# Shaping a nanobody against a Fis family regulator

Our target was a Fis family transcriptional regulator from Thalassospira, or possibly one domain of it. The site spanned strands, helices and loops, with hydrophobic side chains lying beside aspartates and exposed backbone.

The target sequence: MNALSAMPSQFCPDGLVAFADDSPSAKAALETVLRRAGYDVAGFDCADDLIDQLDGMCPNAIILDIEMPGMSGFEAFCEIRRRYPNSENVPVFFFSAHYDADTRAQADALGAADFISKDASPKVVLEQLNRVLGNSMSAC

The starting nanobody: QLQLVESGGGLVQAGGSMRLSCAASGSIRYYVVGWHRQAPGKQRELVAAIQNGRTAYDDSVKGRFTISRDNTKNTVYLQMNSLKVEDTAVYYCARYSMGPDGQLYWGQGTQVTVSS

Computed backbone of the complex, before any changes:
């Protein structure tokens, strides 16, 4: 039996954002915005790669593009919550060019922290993220 | 399934240096990985940790030890300088798991002995 660990709570750095988006330009844009704001970033081309790496990560937020080949952002959210029960304390945001009422309602029904438009300015994106992550970014 | 193998331990004189390696069987680019140590008769204690380039250290080793990662080799290093006799311990590499109860996955450990 392994010894008890203090590593997750003591050594979970603040400000790590994991995200998955299959669009190289959307990935680069979001990474730039987040890094300029002081966040570390773990960017993935697909949901499967993010989910595989998540086992050993301690992210403060997860951002999922909804429309990805193979596994959609909605499917990825469900798989993350099913595979990793500890992820329930990690806010998940959806990131989409399709900003409509039906898609937003699906995100809300799943319990997403927020729904971010890909058309939003960098300031608006950061404001939405910071609203959820404000004083609560310390835990993994 | 991911496996961690420590190496690089041994005997060193006080004031000397040593580098430990923790080789992973797969990608650990974004993993929380740490070094712990267990001295004779003492409990295992966290020494240093790294995630995505950010690091943290126990106060007893700050300024003397450096944790780093080479993603191309899937390896985490602990560079230990200005070693003291009290640094004598078995050093374990461990990684965080987001699975139930936040389990740690441990390597087998490598002995570091600092002689005066």
């Amino acid at each position: 039996m392994n010894a008890l660990s203090a590593m997750p709570s003591q050594f979970c750095p603040d400000g790590l954002v994991a995200f998955a988006d299959d669009s190289p330009s959307a990935k680069a844009a979001l990474e730039t915005v987040l890094r300029r704001a002081g966040y570390d970033v773990a960017g993935f081309d697909c949901a499967d790669d993010l989910i595989d790496q998540l086992d050993g990560m301690c992210p403060n937020a997860i951002i999922l593009d909804i429309e990805m080949p193979g596994m959609s952002g909605f499917e990825a959210f469900c798989e993350i919550r099913r595979r990793y029960p500890n992820s329930e304390n990690v806010p998940v945001f959806f990131f989409s060019a399709h900003y409509d009422a039906d898609t937003r309602a699906q995100a809300d029904a799943l319990g997403a922290a927020d729904f971010i438009s890909k058309d939003a300015s960098p300031k608006v994106v950061l404001e939405q993220l910071n609203r959820v992550l404000g004083n609560s970014m310390s835990a993994c | 399934q991911l496996q961690l193998v420590e190496s690089g331990g041994g005997l060193v004189q006080a004031g000397g240096s040593m580098r430990l390696s923790c080789a992973a069987s797969g990608s650990i680019r974004y993993y929380v990985v740490g070094w712990h140590r267990q001295a004779p008769g003492k409990q295992r204690e966290l020494v240093a940790a790294i995630q995505n380039g950010r690091t943290a250290y126990d106060d007893s080793v700050k300024g003397r030890f450096t944790i780093s990662r080479d993603n191309t080799k899937n390896t985490v290093y602990l560079q230990m300088n200005s070693l003291k006799v009290e640094d004598t311990a078995v050093y374990y590499c461990a990684r965080y798991s987001m699975g139930p109860d936040g389990q740690l996955y441990w390597g087998q450990g490598t002995q570091v002995t600092v002689s005066s």

Every structure and outcome here came from computational prediction, with nothing measured at the bench.

At the outset, the nanobody's CDR1 lay around target Gly56 and Met57, CDR2 reached target Pro13 and Asp40, and CDR3 gathered around target Asp55. Each variant carried swaps in the nanobody and was compared with the best design so far, which we'll call the template.

## His27, His28, Leu30 and Tyr99

We began with histidines in place of Ser27 and Ile28, leucine in place of Tyr30 and tyrosine in place of Gly99. Predicted affinity fell sharply.

In CDR1, Ser27's backbone had hydrogen-bonded to target Gln53, which Ile28 only grazed, while Tyr30 rested on target Ala42, Phe44 and Met57. In CDR3, Gly99's backbone had bonded to target Asn86. The variant could not be placed reliably, so its contacts were unknown, and no single swap could take the blame.

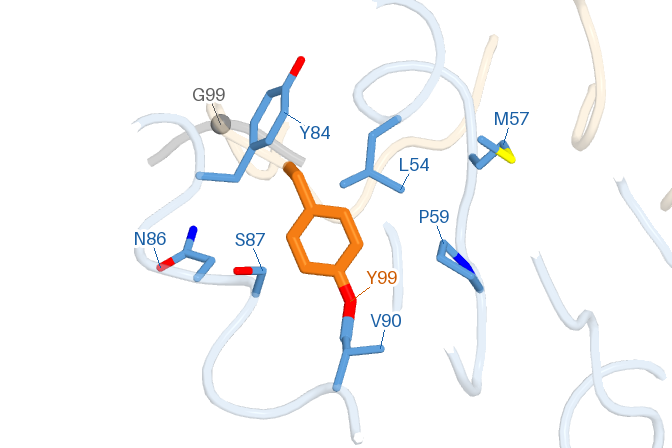
Tyrosine in place of Gly99 near target Tyr84, Asn86 and Ser87, with the old side chain gray, the new one orange and target residues blue. Dashes in these pictures mark polar contacts in a single prediction; the discussion ignores those that don't recur across predictions.

## Phe30, Phe31, Tyr54 and Leu101

With phenylalanines in place of Tyr30 and Tyr31, tyrosine in place of Arg54 and leucine in place of Asp101, the modelled interaction got much weaker.

Both CDR1 positions kept their rings but lost their hydroxyls, and Asp101 in CDR3 had merely brushed target Asn86. Arg54 in CDR2 had formed a salt bridge with target Asp40 and hydrogen bonds to the backbone of target Asp14 and Gly38. Losing that charge was one plausible cause, though no dependable structure emerged.

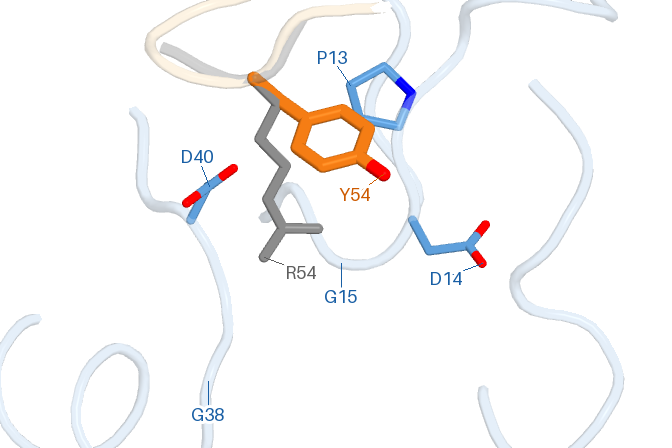
Tyrosine in place of Arg54, laid onto the template's pose near target Asp14, Gly38 and Asp40.

## Arg31

Arginine in place of Tyr31 was computed to be unfavorable.

This CDR1 tyrosine had lain against target Gln53 and Gly56. Arginine's position was uncertain, but a flexible, charged chain may have been a poor substitute for a flat ring over glycine's exposed backbone.

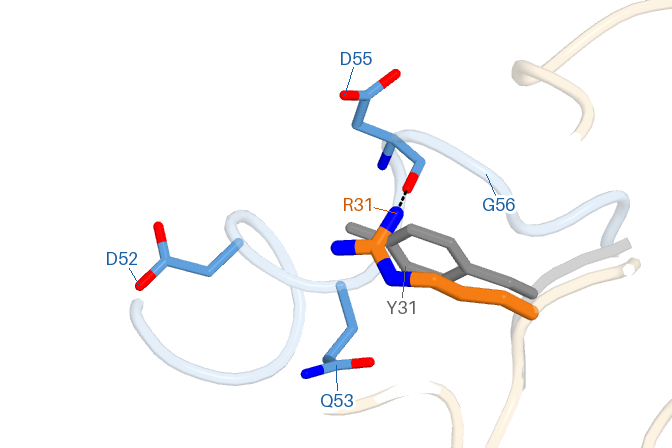
Arginine in place of Tyr31 near target Gln53, Asp55 and Gly56.

## Phe104

Phenylalanine in place of Leu104 left predicted affinity about the same.

Both side chains at this CDR3 position touched target Met7. The larger ring apparently added little to that hydrophobic contact, and the template kept leucine.

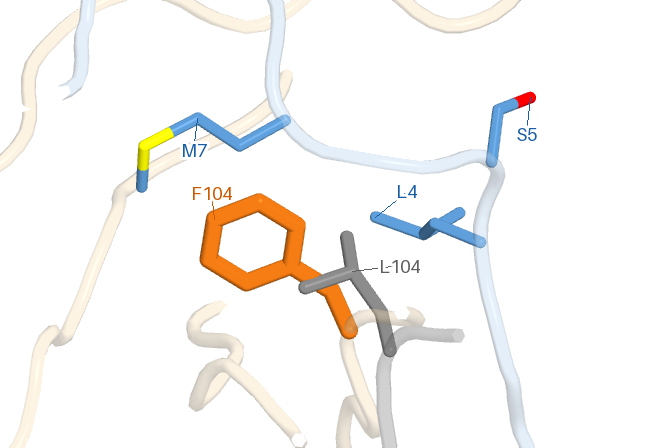
Phenylalanine in place of Leu104 near target Leu4, Ser5 and Met7.

## Lys49 and Val96

Next came lysine in place of Ala49 and valine in place of Tyr96, and the modelled interaction weakened.

Ala49 in CDR2 had met target Phe11, and Tyr96 in CDR3 had met target Met7 and Met57. Adding charge to one hydrophobic contact or shrinking the other could have hurt, but the variant's arrangement remained unresolved.

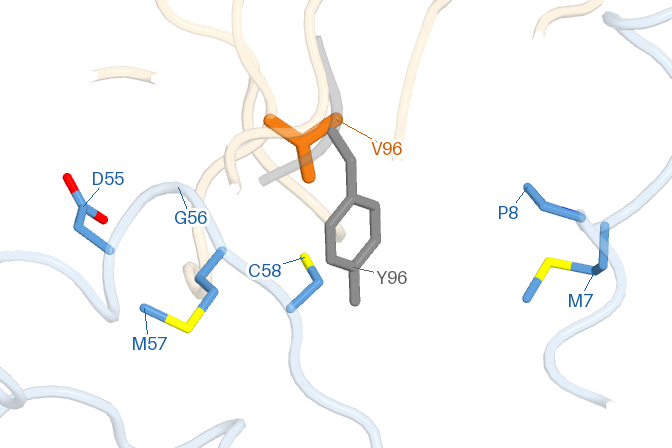
Valine in place of Tyr96 near target Met7, Met57 and Cys58.

## Pro30 and Asp52

Proline in place of Tyr30, together with aspartate in place of Asn52, was computed to be highly unfavorable.

There was no trustworthy complex to inspect. Proline removed the ring that had met target Phe44 and may have distorted CDR1. In CDR2, Asn52 had touched target Asp40, so aspartate risked putting like charges together.

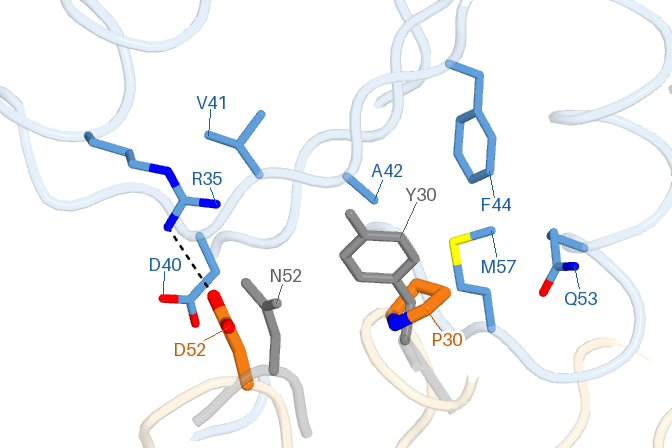
Proline in place of Tyr30 and aspartate in place of Asn52, with target Asp40, Phe44 and Met57.

## Arg30

With arginine in place of Tyr30, predicted affinity dropped steeply.

Here position 30 changed alone. Although the new contacts could not be established, target Ala42, Phe44 and Met57 offered a nonpolar surface that probably suited a ring far better than a charge.

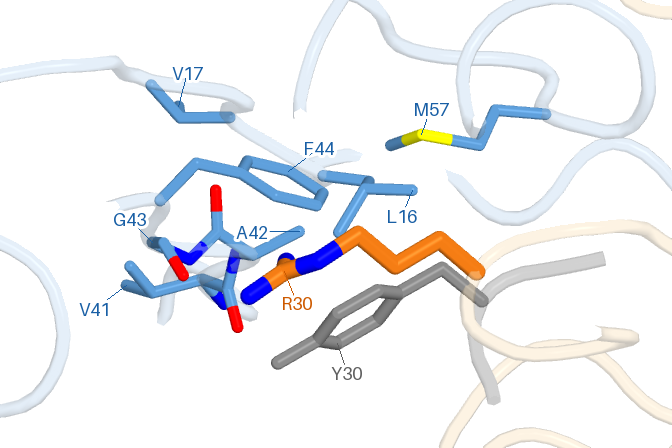
Arginine in place of Tyr30, laid onto the template's pose near target Ala42, Phe44 and Met57.

## Asn31, Ala32, Lys54 and Asn97

This variant had asparagines in place of Tyr31 and Ser97, alanine in place of Val32 and lysine in place of Arg54. Its modelled interaction was far weaker.

Val32 in CDR1 had nestled against target Met7 and Cys58, and Ser97 in CDR3 had hydrogen-bonded to target Asp55. Tyr31's ring disappeared too, and lysine kept Arg54's charge with less capacity for hydrogen bonding. Without a reliable structure, these possible costs stayed entangled.

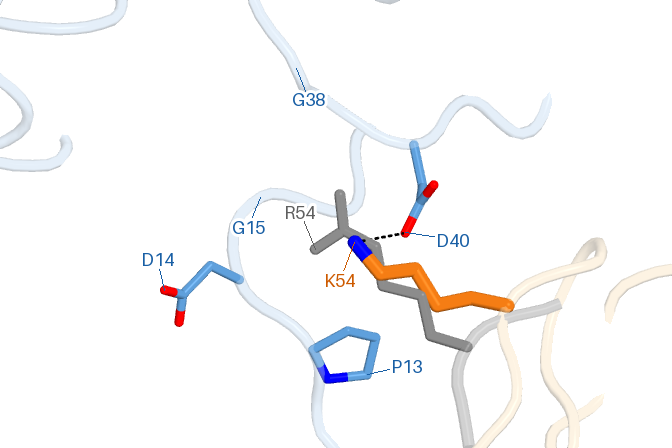
Lysine in place of Arg54 near target Asp14, Gly38 and Asp40.

## Glu31

Glutamate in place of Tyr31 brought a large fall in predicted affinity.

Again the placement was uncertain. Both charges had now fared badly here, suggesting that the ring's contact with target Gln53 and Gly56 mattered. Repulsion from nearby target Asp52 and Asp55 might explain why glutamate cost more than arginine.

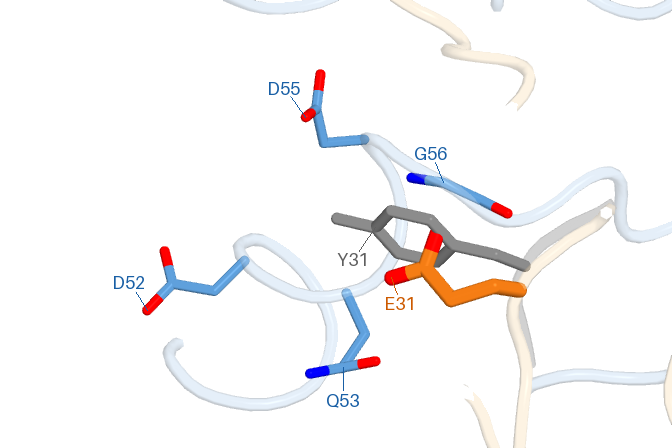
Glutamate in place of Tyr31 near target Asp52, Gln53, Asp55 and Gly56.

## Asp54, Leu96, Met97 and Ser102

Aspartate in place of Arg54, leucine in place of Tyr96, methionine in place of Ser97 and serine in place of Gly102 were together computed to be very unfavorable.

The swaps reversed the charge facing target Asp40, removed the ring beside target Met7 and took away a hydroxyl bonded to target Asp55. Gly102 in CDR3 had scarcely reached target Asn86. Any of these changes might have contributed, and no clear binding mode emerged.

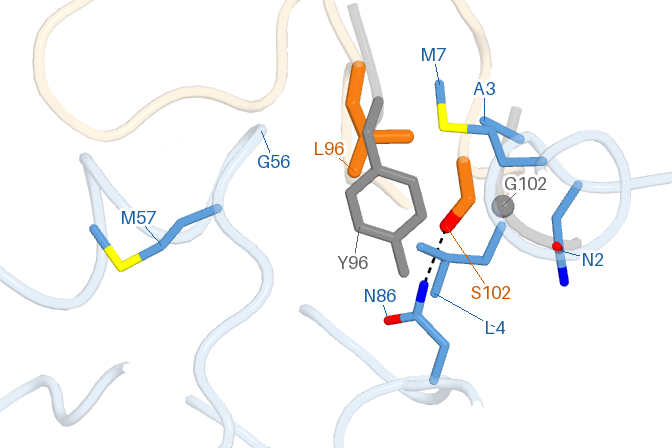
Leucine in place of Tyr96 and serine in place of Gly102, with target Met7, Met57 and Asn86.

## Leu49 and Glu54

With leucine in place of Ala49 and glutamate in place of Arg54, the modelled interaction weakened greatly.

The geometry was unsettled, but leucine may have crowded target Phe11, and target Asp40 may have repelled glutamate. Every variant lacking Arg54 had done poorly, though always with other swaps present.

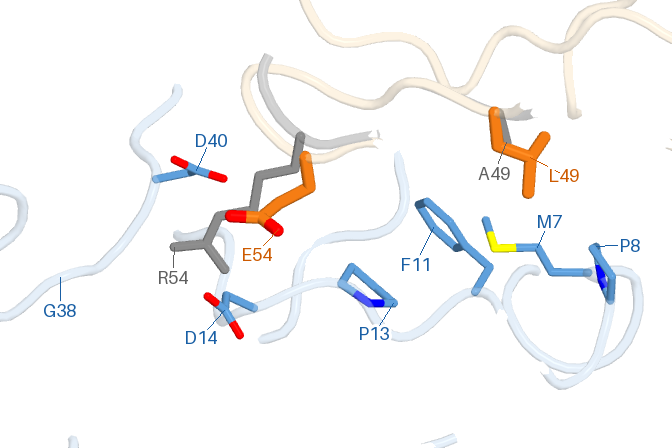
Glutamate in place of Arg54 and leucine in place of Ala49, with target Phe11, Asp14 and Asp40.

## Leu52

With leucine in place of Asn52, predicted affinity rose.

Like asparagine, this CDR2 leucine touched target Asp40, but the nanobody shifted. Framework Leu46 moved from target Phe11 to Pro8, nanobody Gln51 traded target Pro13 and Leu16 for Phe11, and nanobody Ala56 reached target Gln10. A nonpolar side chain may have suited the neighborhood of target Leu16, though the contacts gave no clear explanation. This variant became the template.

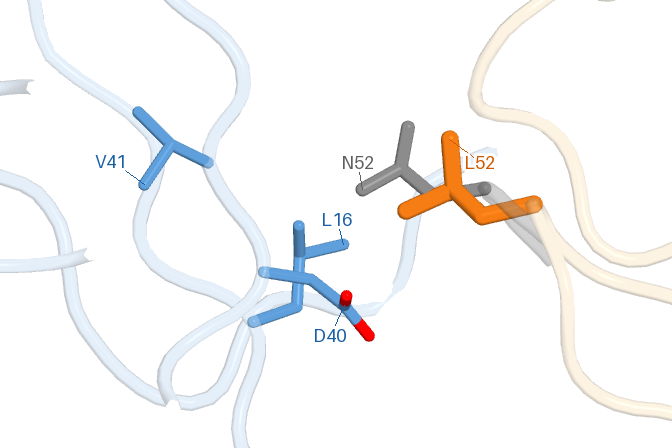
Leucine in place of Asn52 near target Leu16, Asp40 and Val41.

## Ser53, Phe96, Arg98 and Arg99

Serine in place of Gly53, phenylalanine in place of Tyr96 and arginines in place of Met98 and Gly99 made the modelled interaction much stronger.

In CDR2, Ser53 hydrogen-bonded to target Asp40, where glycine had made no lasting contact. In CDR3, Arg98 kept methionine's backbone pairing with target Asp55 and added hydrogen bonds to the backbone of target Leu54, Met57 and Asn86. Arg99 exchanged glycine's bond to target Asn86 for a salt bridge with target Asp55, while Phe96 kept most of tyrosine's contacts but lost target Leu4.

New hydrogen-bond donors plausibly suited this surface of acids and carbonyls, but the pose also moved, and no swap was isolated. All four entered the template.

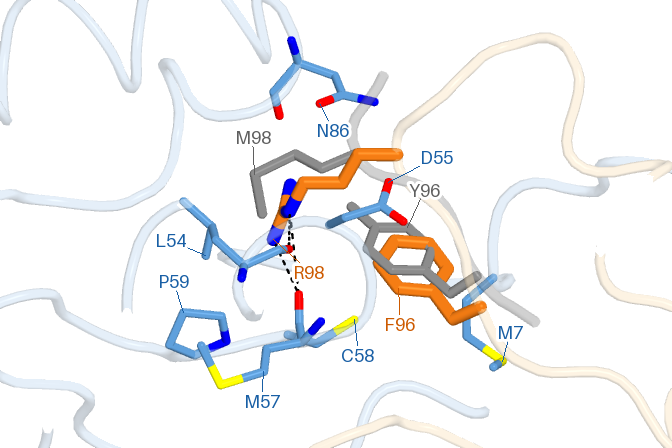
Arginine in place of Met98 and phenylalanine in place of Tyr96, with target Met7, Leu54, Asp55, Met57 and Asn86.

## Val56 and Tyr96

Valine in place of Ala56, with tyrosine back in place of Phe96, was computed to be favorable.

In CDR2, Val56 met target Pro13, whereas alanine had met target Phe11. Tyr96 kept phenylalanine's contacts and added target Phe11 and Cys12. Framework His36 also reached target Phe11, and nanobody Gln51 bonded to the backbone of target Pro13, while some packing against target Met7 and Asp55 was lost. Either swap could have improved the fit, and both were carried forward.

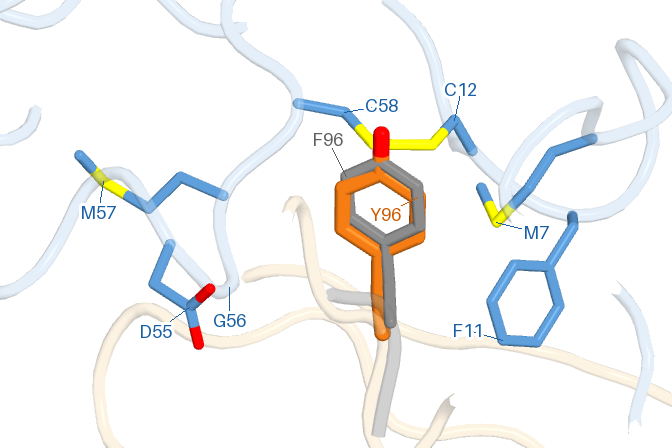
Tyrosine in place of Phe96 near target Met7, Phe11, Cys12 and Cys58.

## Met104

Methionine in place of Leu104 lowered predicted affinity sharply.

In this template, Leu104 rested on target Phe11. Methionine met target Met7 instead, and nanobody Tyr96 lost its own contact with Phe11. Nanobody Tyr30 and Arg98 also lost packing against target Gln53 and Leu54, respectively. Phenylalanine had been tolerated in an earlier pose, so the cost may have reflected methionine's flexibility or the changed surroundings. Leucine stayed.

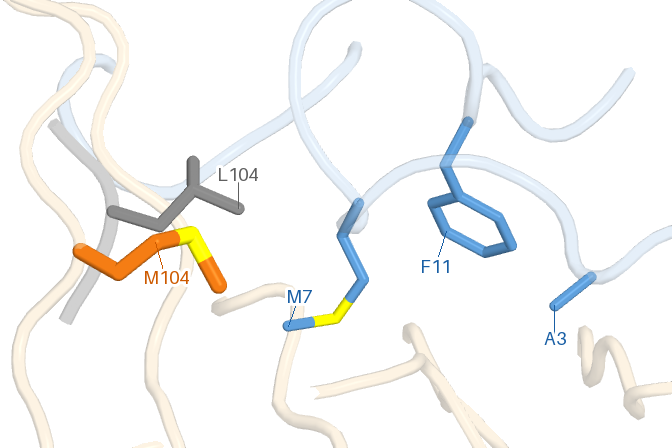
Methionine in place of Leu104 near target Ala3, Met7 and Phe11.

## The resulting nanobody

The best design carried Leu52, Ser53, Val56, Arg98 and Arg99, with the original tyrosine restored at 96. Its interface was confidently predicted, and its modelled interaction was far stronger than at the start.

Its sequence: QLQLVESGGGLVQAGGSMRLSCAASGSIRYYVVGWHRQAPGKQRELVAAIQLSRTVYDDSVKGRFTISRDNTKNTVYLQMNSLKVEDTAVYYCARYSRRPDGQLYWGQGTQVTVSS

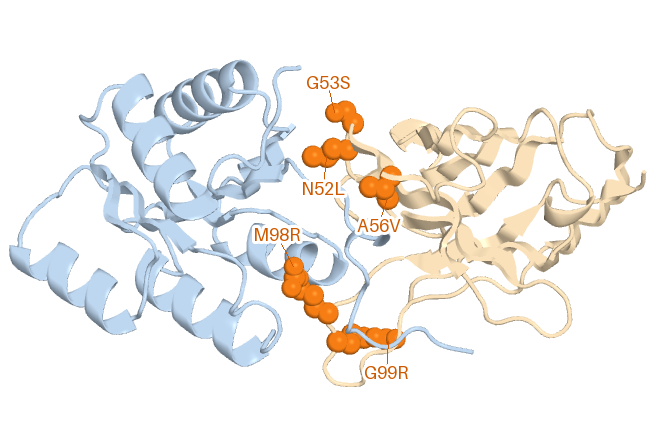
The whole final complex, with the target pale blue, the nanobody pale orange and side chains that differ from the start as orange spheres.

## What this target wanted

So what did the predictions favor? In CDR1, they favored keeping Tyr30 over target Ala42, Phe44 and Met57, and Tyr31 over target Gln53 and Gly56, beside the backbone pairing made by nanobody Val32. Around target Phe11 and Pro13, they favored a largely nonpolar cluster, including the nanobody's small Ala49, branched Val56 and Leu104, and aromatic Tyr96. Nanobody position 52 did better with leucine, which ended up against target Leu16 and Asp40.

Toward the target's acids and exposed backbone, the favored design presented hydrogen-bond donors: Ser53 to target Asp40, Arg95 and Ser97 to target Asp55, and Arg98 to the backbone around target Leu54 and Asn86. Salt bridges were not the whole story, since nanobody Arg54 finally retained only its bond to target Gly38, and nanobody Arg99 had no steady contact.

The predictions argued against arginine at nanobody position 30, either charge at 31 and methionine at 104. More tentatively, because those swaps came in groups, they discouraged bulk at 49, losing the ring at 96, and acidic side chains facing target Asp40.